# Reading a nanobody interface on a colicin D domain, mutation by mutation

The target comes from a colicin D domain-containing protein of Actinomycetes: MHAADFGVSGPYNKANGQAFIGAVERFMKSPGAIQVRGTFRGQDAIHYVDPDTGLHASFAANGPSVGEYLGGWKSGGDQLTYLLQQGKL

The starting binder is a 126-residue nanobody: QVQLQESGGGLVQAGGSLRLSCAASERTFSDYTMGWFRQGPGKEREFAAAIFGGGGSAYYADSVKGRFTISRDNDKNTVYLQMNSLKPDDTAVYYCAAGPRDVLGTLNNPNDWLYWGQGTQVTVSS

Backbone model:
């Protein structure tokens, strides 16, 4: 869980969990985020990625968990490059 | 809708340099992700470089990283590929491409790019 990468800091509690969900949703809707299709640890996923900052958030693309948040953080270097080029995390 | 025209290709000795240009005809050029692919003799078209709109971040295939530099001039609706330290294996037709602004499956997949130029030949001799 990388809540600080989305601008949410402090202890785990209900208020910070709601702020985290809101921050991820704002990121997904931001003009800097693009959609990359691929996988998250072998699971089909849609990744929302800001190629300028390296921030990304991934969601299940199919199955009973479709639309569920899988993970997100700020990537750089080779990890971000492979995400954009191959769609794999 | 977007027309792309490459120029700058030619014959060059190994170790030399070339700069390719790609002029776009569309007025909304600055919103597109722009890229270069290449297709060598008997090979599939492969990703070489891309530059995103917005902040202009650039990404490169491993085979060209450190030798090629992609850049864009939004005022001139033109993208460039500076190719240095050229090798015979860089011999290919180089294609300019434009991708969708908000959905880009992956950079490596030619089918995820919307508009293509006609290509310019680069030949690197030993």
């Amino acid at each position: 869980m990388h809540a600080a990468d989305f601008g949410v800091s402090g202890p785990y509690n209900k208020a910070n969990g709601q702020a985290f969900i809101g921050a991820v949703e704002r990121f997904m809707k931001s003009p800097g985020a693009i959609q990359v299709r691929g996988t998250f640890r072998g699971q089909d996923a849609i990744h929302y990625v800001d190629p300028d900052t390296g921030l990304h958030a991934s969601f299940a693309a199919n199955g009973p968990s479709v639309g569920e948040y899988l993970g997100g953080w700020k990537s750089g270097g080779d990890q971000l490059t492979y995400l954009l080029q191959q769609g794999k995390l | 809708q977007v027309q792309l025209q490459e120029s700058g290709g030619g014959l060059v000795q190994a170790g030399g340099s070339l700069r390719l240009s790609c002029a776009a005809s569309e007025r909304t050029f600055s919103d597109y992700t722009m890229g270069w692919f290449r297709q060598g003799p008997g090979k599939e078209r492969e990703f070489a470089a891309a530059i995103f709109g917005g902040g202009g971040s650039a990404y490169y295939a491993d085979s060209v990283k450190g030798r090629f530099t992609i850049s864009r001039d939004n005022d001139k609706n033109t993208v460039y590929l500076q190719m240095n330290s050229l090798k015979p294996d860089d011999t290919a037709v180089y294609y300019c491409a434009a991708g969708p602004r908000d959905v880009l499956g992956t950079l490596n997949n030619p089918n995820d790019w919307l508009y293509w130029g006609q290509g310019t030949q680069v030949t690197v001799s030993s």

The site spans a target helix carrying Thr81, Leu84 and Gln85, a strand running from Ile34 to Arg37, and a loop with Pro51 and Asp52. The binder's CDR2 meets the loop and helix, while CDR3 hydrogen-bonds along the strand and the helix's end. Numbering is sequential along each chain, not by an antibody scheme.

All structures and outcomes here are computed, not measured, with each effect drawn from comparing predicted interfaces. Every variant is built on and compared with the working design, the best one so far.

## 1. F52W and L104F

Q: What happens with F52W in CDR2 and L104F in CDR3?

A: The variant is predicted to bind far worse. Binder Phe52 rests against target Ile34, Pro51 and Leu84, and binder Leu104 makes a backbone hydrogen bond with target Gln35. The variant has no reliable placement on the target. Either larger ring could crowd the interface, and both mutations are dropped.

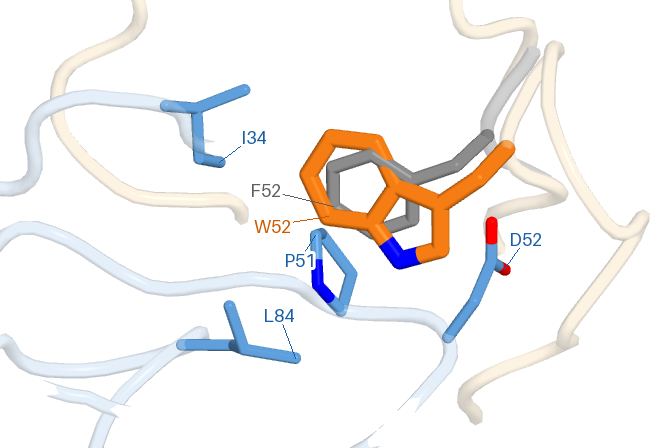
F52W beside target Ile34, Pro51, Asp52 and Leu84, with the old side chain gray, the new one orange and target residues blue. These views use one predicted model apiece and draw its polar contacts as dashes; the discussion ignores those that don't recur across predictions.

## 2. S57K

Q: How does S57K in CDR2 fare?

A: Predicted affinity decreases sharply. Binder Ser57 hydrogen-bonds to target Asp52 and the backbone of target Pro51, and with lysine no dependable complex emerges. A positive charge might seem to suit an aspartate, but this spot probably needs a short hydroxyl group. Serine stays.

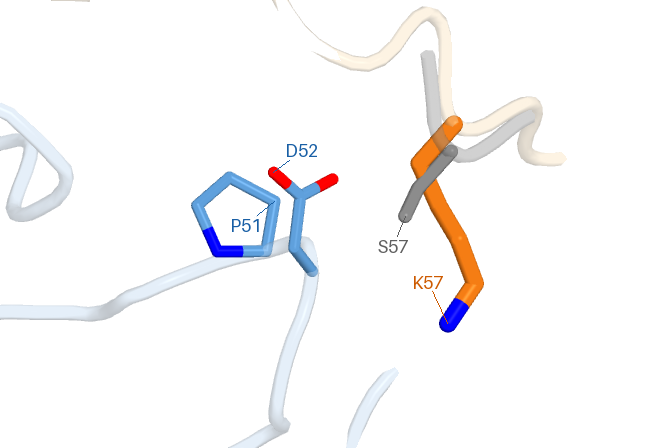
S57K with target Pro51 and Asp52.

## 3. G55P and S57N

Q: What do G55P and S57N do together in CDR2?

A: They are computed to be highly unfavorable. Binder Gly55 and Ser57 both hydrogen-bond to target Asp52, and after the change the binding geometry is uncertain. Proline restricts the backbone and lacks an amide hydrogen, while asparagine replaces the serine hydroxyl. Either could be responsible, and neither is kept.

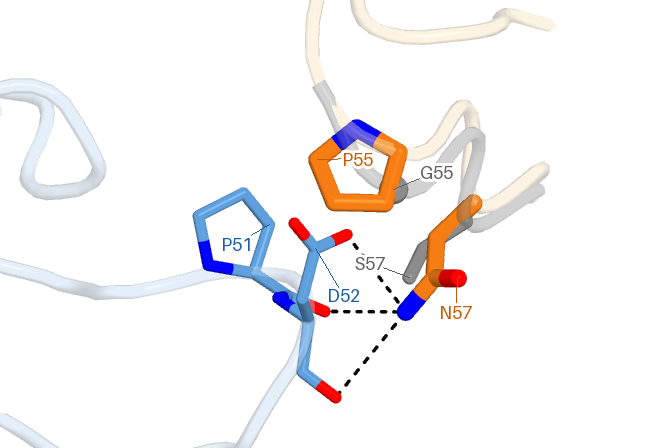
G55P and S57N near target Pro51 and Asp52.

## 4. G54F and S57N

Q: What if S57N comes with G54F, also in CDR2?

A: This pair is expected to reduce affinity greatly and is set aside. Binder Gly54 only grazes target Asp52, and the variant again finds no convincing position. Every replacement of binder Ser57 shares this result, which points to its hydrogen bonds, though the phenylalanine may contribute.

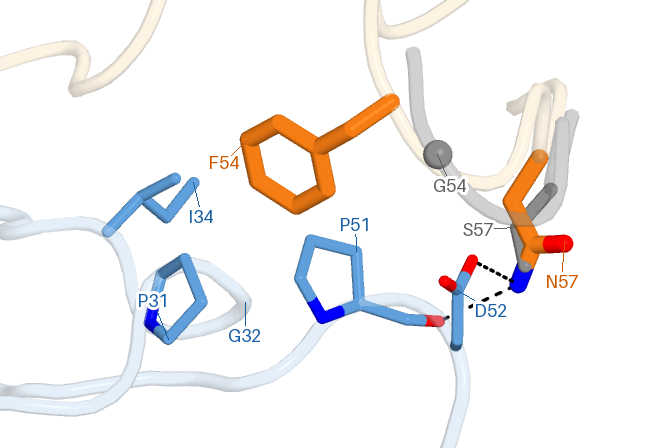
G54F and S57N with target Pro31, Gly32, Ile34, Pro51 and Asp52.

## 5. T33I and G99R

Q: What follows from T33I in CDR1 and G99R in CDR3?

A: Predicted affinity increases, and both enter the working design. Neither position holds a steady contact with the target, before or after. Nearby, binder Arg101 gains a hydrogen bond to the backbone of target Gly32 and leans on target Ile34, while binder Leu104 settles against target Val36. The effect seems indirect, perhaps through the shape of CDR3, and cannot be assigned to one mutation.

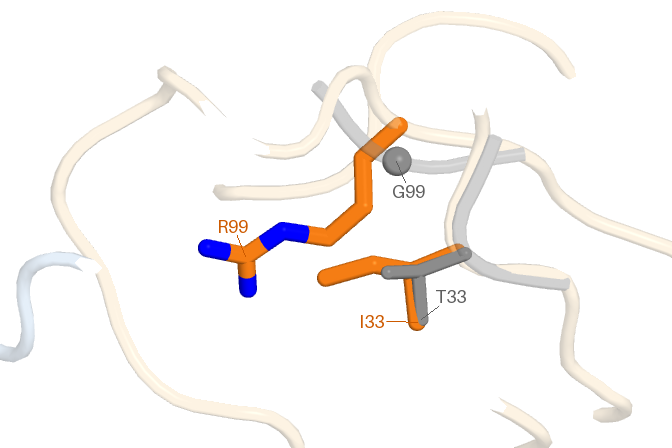
T33I and G99R, with no target residue close enough to be drawn.

## 6. G54L and Y59S

Q: How does CDR2 respond to G54L and Y59S?

A: The variant is predicted to bind better and becomes the working design. Binder Tyr59 lay across target Pro51, Leu80, Thr81 and Leu84 and hydrogen-bonded to the Pro51 backbone. Serine trades all that for a hydrogen bond to target Gln85. Binder Leu54 makes no lasting contact.

Elsewhere, binder Ile33 reaches target Ile34, and binder Arg101 and Gly105 gain bonds to the backbones of target Pro31 and Arg37, respectively. Binder Thr106 loses its bond to the target Gln85 backbone. Removing the ring may let the nanobody seat differently, though the two mutations are not separated.

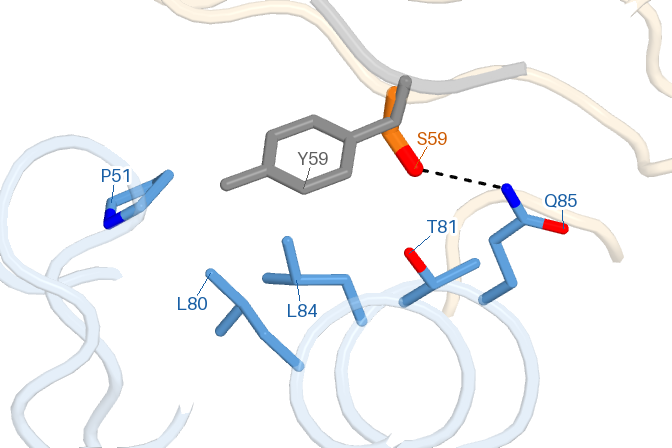
Y59S with target Pro51, Leu80, Thr81, Leu84 and Gln85.

## 7. D112W

Q: What is the effect of D112W in CDR3?

A: It is predicted to destabilize the complex severely. Binder Asp112 only brushes target Arg37, and tryptophan finds no steady partner. Binder Gly105 also loses its backbone bonds to target Gln35 and Arg37. The aspartate may help hold CDR3 against the strand, and it stays.

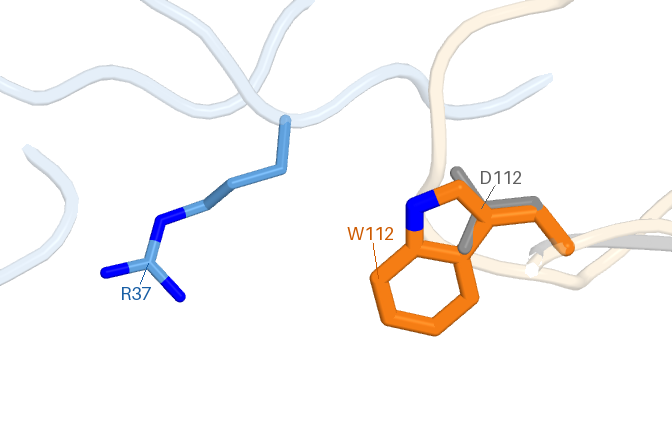
D112W near target Arg37.

## 8. S59T and G105E

Q: What comes of S59T in CDR2 with G105E in CDR3?

A: Predicted affinity decreases steeply, so neither is adopted. Binder Thr59 keeps the hydrogen bond to target Gln85. Binder Glu105, however, loses glycine's backbone pairing with target Gln35 and Arg37 and hardly reaches the strand. Contacts from binder Arg101 to target Gly32 and binder Thr106 to target Gln85 also vanish. Glutamate is the likelier cause, since a side chain here may prevent the backbones from meeting.

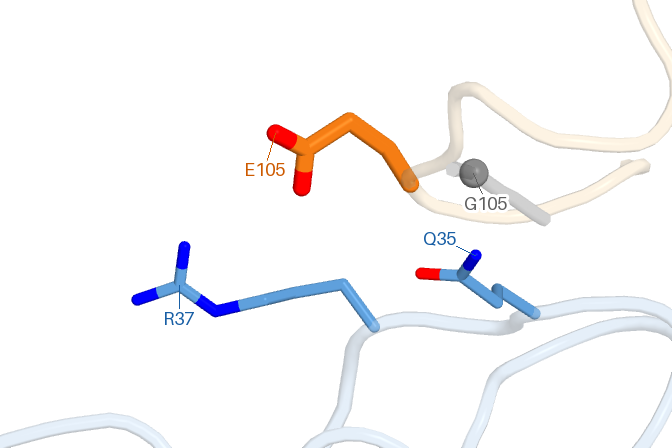
G105E with target Gln35 and Arg37.

## 9. N108Y

Q: Where does N108Y in CDR3 leave the design?

A: It is predicted to bind worse. Binder Asn108 pairs backbones with target Gln85, rests against it and adds a side-chain hydrogen bond to its backbone. Tyrosine keeps only the backbone pairing, and binder Thr106 slips off Gln85 too. The compact amide seems better suited to this helix end and is retained.

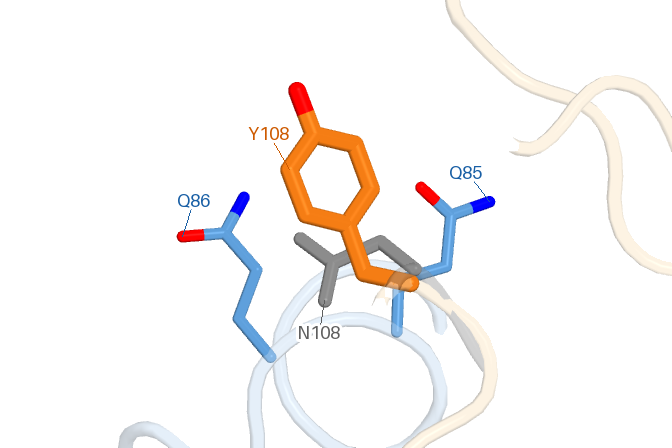
N108Y beside target Gln85 and Gln86.

## 10. F52V

Q: What does F52V do in CDR2?

A: It is expected to enhance affinity and joins the working design. Binder Phe52 touched target Ile34, Pro51 and Leu84, whereas valine touches only Pro51. Binder Leu54 now nestles against target Gly32 and makes a backbone hydrogen bond to target Asp52, although binder Arg101 loses its bonds to target Pro31 and Gly32. The smaller side chain plausibly lets CDR2 sit closer.

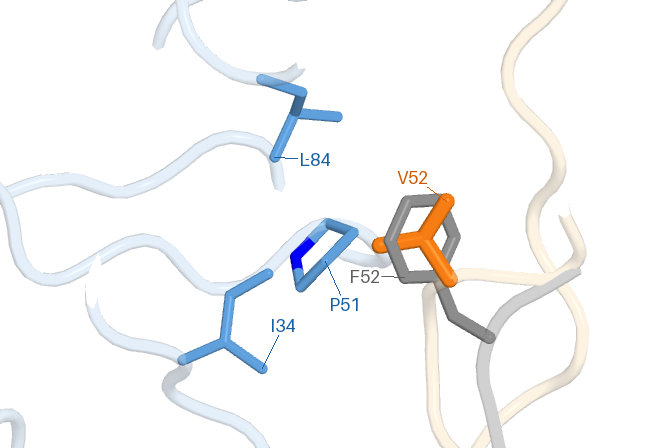
F52V with target Ile34, Pro51 and Leu84.

## 11. I33T and S59Y

Q: What happens when I33T and S59Y restore starting residues in CDR1 and CDR2?

A: The pair is computed to be strongly unfavorable and is discarded. Binder Thr33 loses isoleucine's contact with target Ile34. Binder Tyr59 recovers its broad footprint on target Pro51 and the helix, but gives up the hydrogen bond to target Gln85. Binder Arg101 regains target Pro31, while binder Gly105 and Asn108 lose bonds to the backbones of target Arg37 and Gln85, respectively. The ring's packing may come at the expense of CDR3, though I33T could also matter.

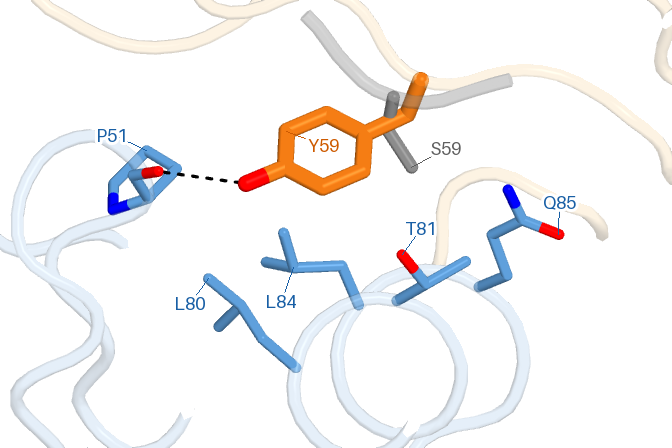
S59Y with target Pro51, Leu80, Thr81, Leu84 and Gln85.

## 12. D112T

Q: How does D112T in CDR3 compare?

A: Predicted affinity decreases. In the working design, binder Asp112 now forms a salt bridge with target Arg37, which neutral threonine cannot replace. Binder Gly105 loses its backbone bond to Arg37 and binder Leu104 leaves target Ile46, despite a new salt bridge from binder Lys65 to target Asp78. As with tryptophan, removing the acid appears to loosen CDR3, so aspartate remains.

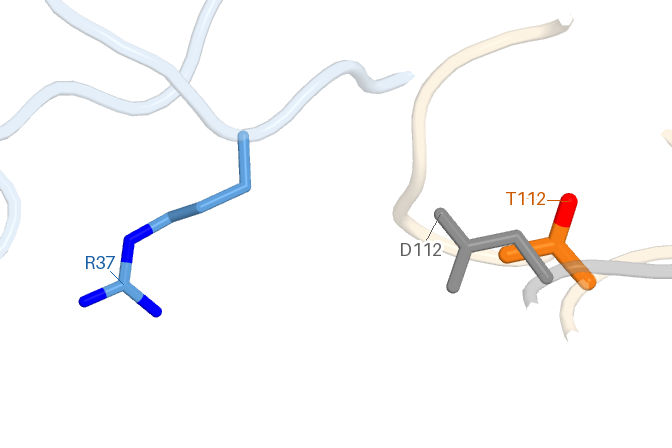
D112T near target Arg37.

## 13. S59N and G105E

Q: What results from S59N in CDR2 alongside G105E in CDR3?

A: The variant is predicted to bind worse and is not kept. Binder Asn59 retains the bond to target Gln85, packs against it and adds a bond to the target Thr81 backbone. Binder Asp62 and Lys65 engage target Tyr82 and Asp78, respectively. Yet binder Glu105 again forfeits the strand pairing, and binder Leu107 loses its packing with target Gln85. The lost pairing probably outweighs the gains, leaving the value of asparagine alone unknown.

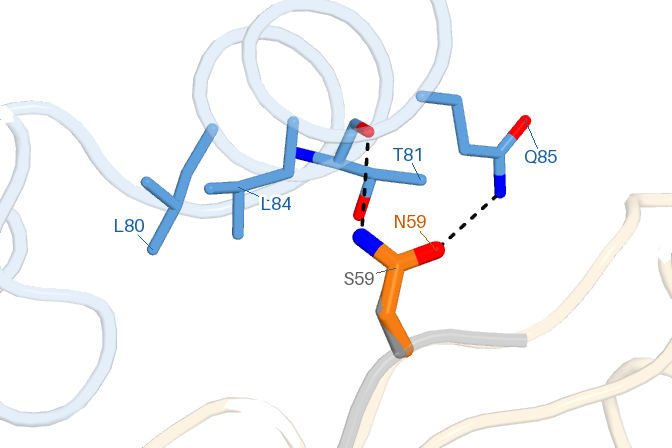
S59N with target Leu80, Thr81, Leu84 and Gln85.

## 14. L54G and S59Y

Q: What if L54G and S59Y return two CDR2 positions to their starting residues?

A: They are expected to reduce affinity substantially, and the working design stands. Binder Gly54 keeps the backbone bond to target Asp52 but loses leucine's packing on target Pro31 and Gly32. Binder Tyr59 again swaps the bond to target Gln85 for Pro51 and the helix face, and binder Asn108 again loses its side-chain bond to the Gln85 backbone. The repeat casts suspicion on tyrosine, although it is never changed alone.

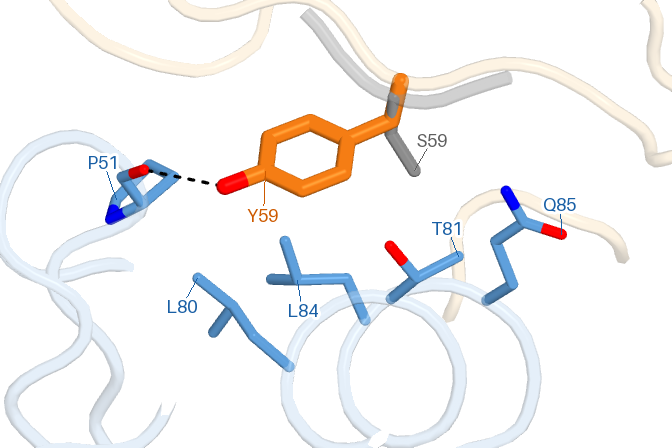
S59Y amid target Pro51, Leu80, Thr81, Leu84 and Gln85.

## 15. G53Y and L107I

Q: How do G53Y in CDR2 and L107I in CDR3 turn out?

A: They are predicted to destabilize the complex greatly, and neither is carried forward. Binder Gly53 skims target Pro51 and Asp52, while binder Leu107 pairs backbones with target Leu84 and packs against Leu84 and Gln85. The variant cannot be placed with confidence, so its contacts offer no explanation. Tyrosine may lack room, or isoleucine's branch near the backbone may disturb the pairing.

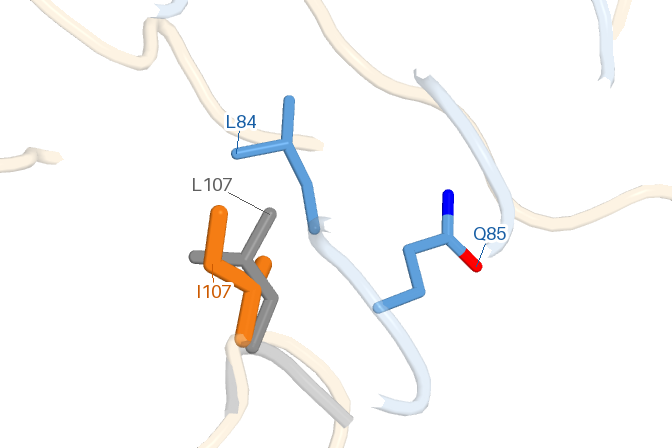
L107I beside target Leu84 and Gln85.

## 16. T106Q

Q: What does T106Q in CDR3 change?

A: Predicted affinity stays about the same, and threonine is kept. Binder Thr106 lies against target Gln85 and Gln86. Glutamine keeps the Gln86 packing and hydrogen-bonds to the backbones of target Arg37 and Gln86, while binder Asp62 gains a bond to target Tyr82. The new bonds may merely offset the lost packing and the cost of ordering a longer side chain.

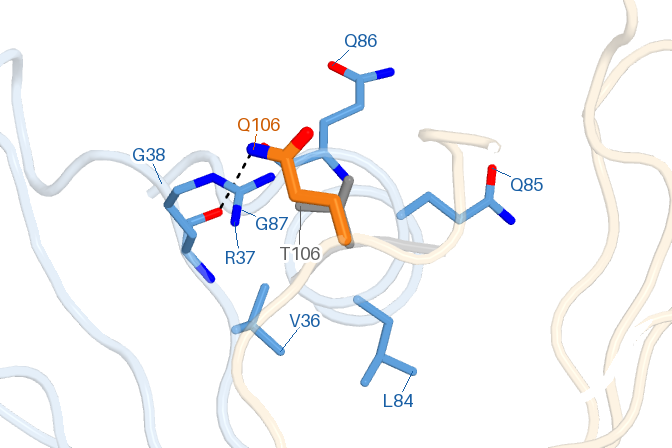
T106Q with target Val36, Arg37, Gly38, Leu84, Gln85, Gln86 and Gly87.

## What the target wants

The best design is variant 10, which carries T33I, F52V, G54L, Y59S and G99R. It has a confidently modelled interface and is predicted to bind far better than the start.

Its sequence is: QVQLQESGGGLVQAGGSLRLSCAASERTFSDYIMGWFRQGPGKEREFAAAIVGLGGSASYADSVKGRFTISRDNDKNTVYLQMNSLKPDDTAVYYCAARPRDVLGTLNNPNDWLYWGQGTQVTVSS

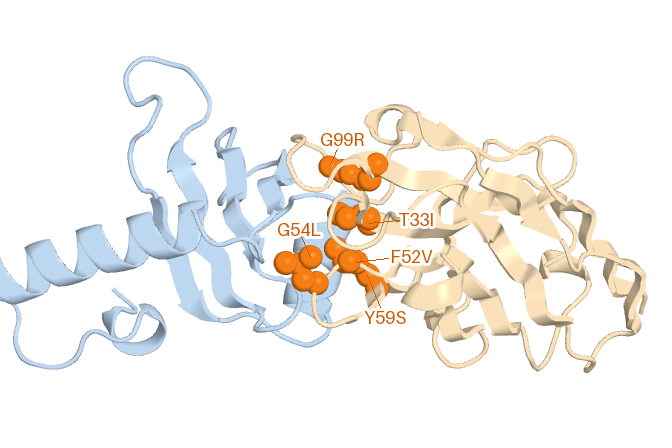
The final complex, with the target pale blue, the binder pale orange and side chains that differ from the start as orange spheres.

In CDR3, the predictions favor close backbone pairing. Binder Gly105 lies along target Gln35 and Arg37, with binder Leu104 covering the strand beside it. Binder Leu107 and Asn108 hold target Leu84 and Gln85, and an acid at binder position 112 faces target Arg37. Binder position 106 accepts either threonine or glutamine.

In CDR2, they favor a small hydrophobic residue at binder position 52 against target Pro51, and serine at 57 for target Asp52. With less certainty, because these mutations come in pairs, they also favor leucine at 54, a small hydrogen-bonding residue at 59 for target Gln85, and Ile33 in CDR1 with Arg99 in CDR3.

The predictions argue against replacing binder Ser57 or Asp112, and against tyrosine at 108. Paired mutations add caution about glutamate at 105, proline at 55 and bulky rings at 52, 53 or 59. On this target, a side chain with fewer contacts of its own can be favored, apparently when it lets the surrounding loops fit more closely.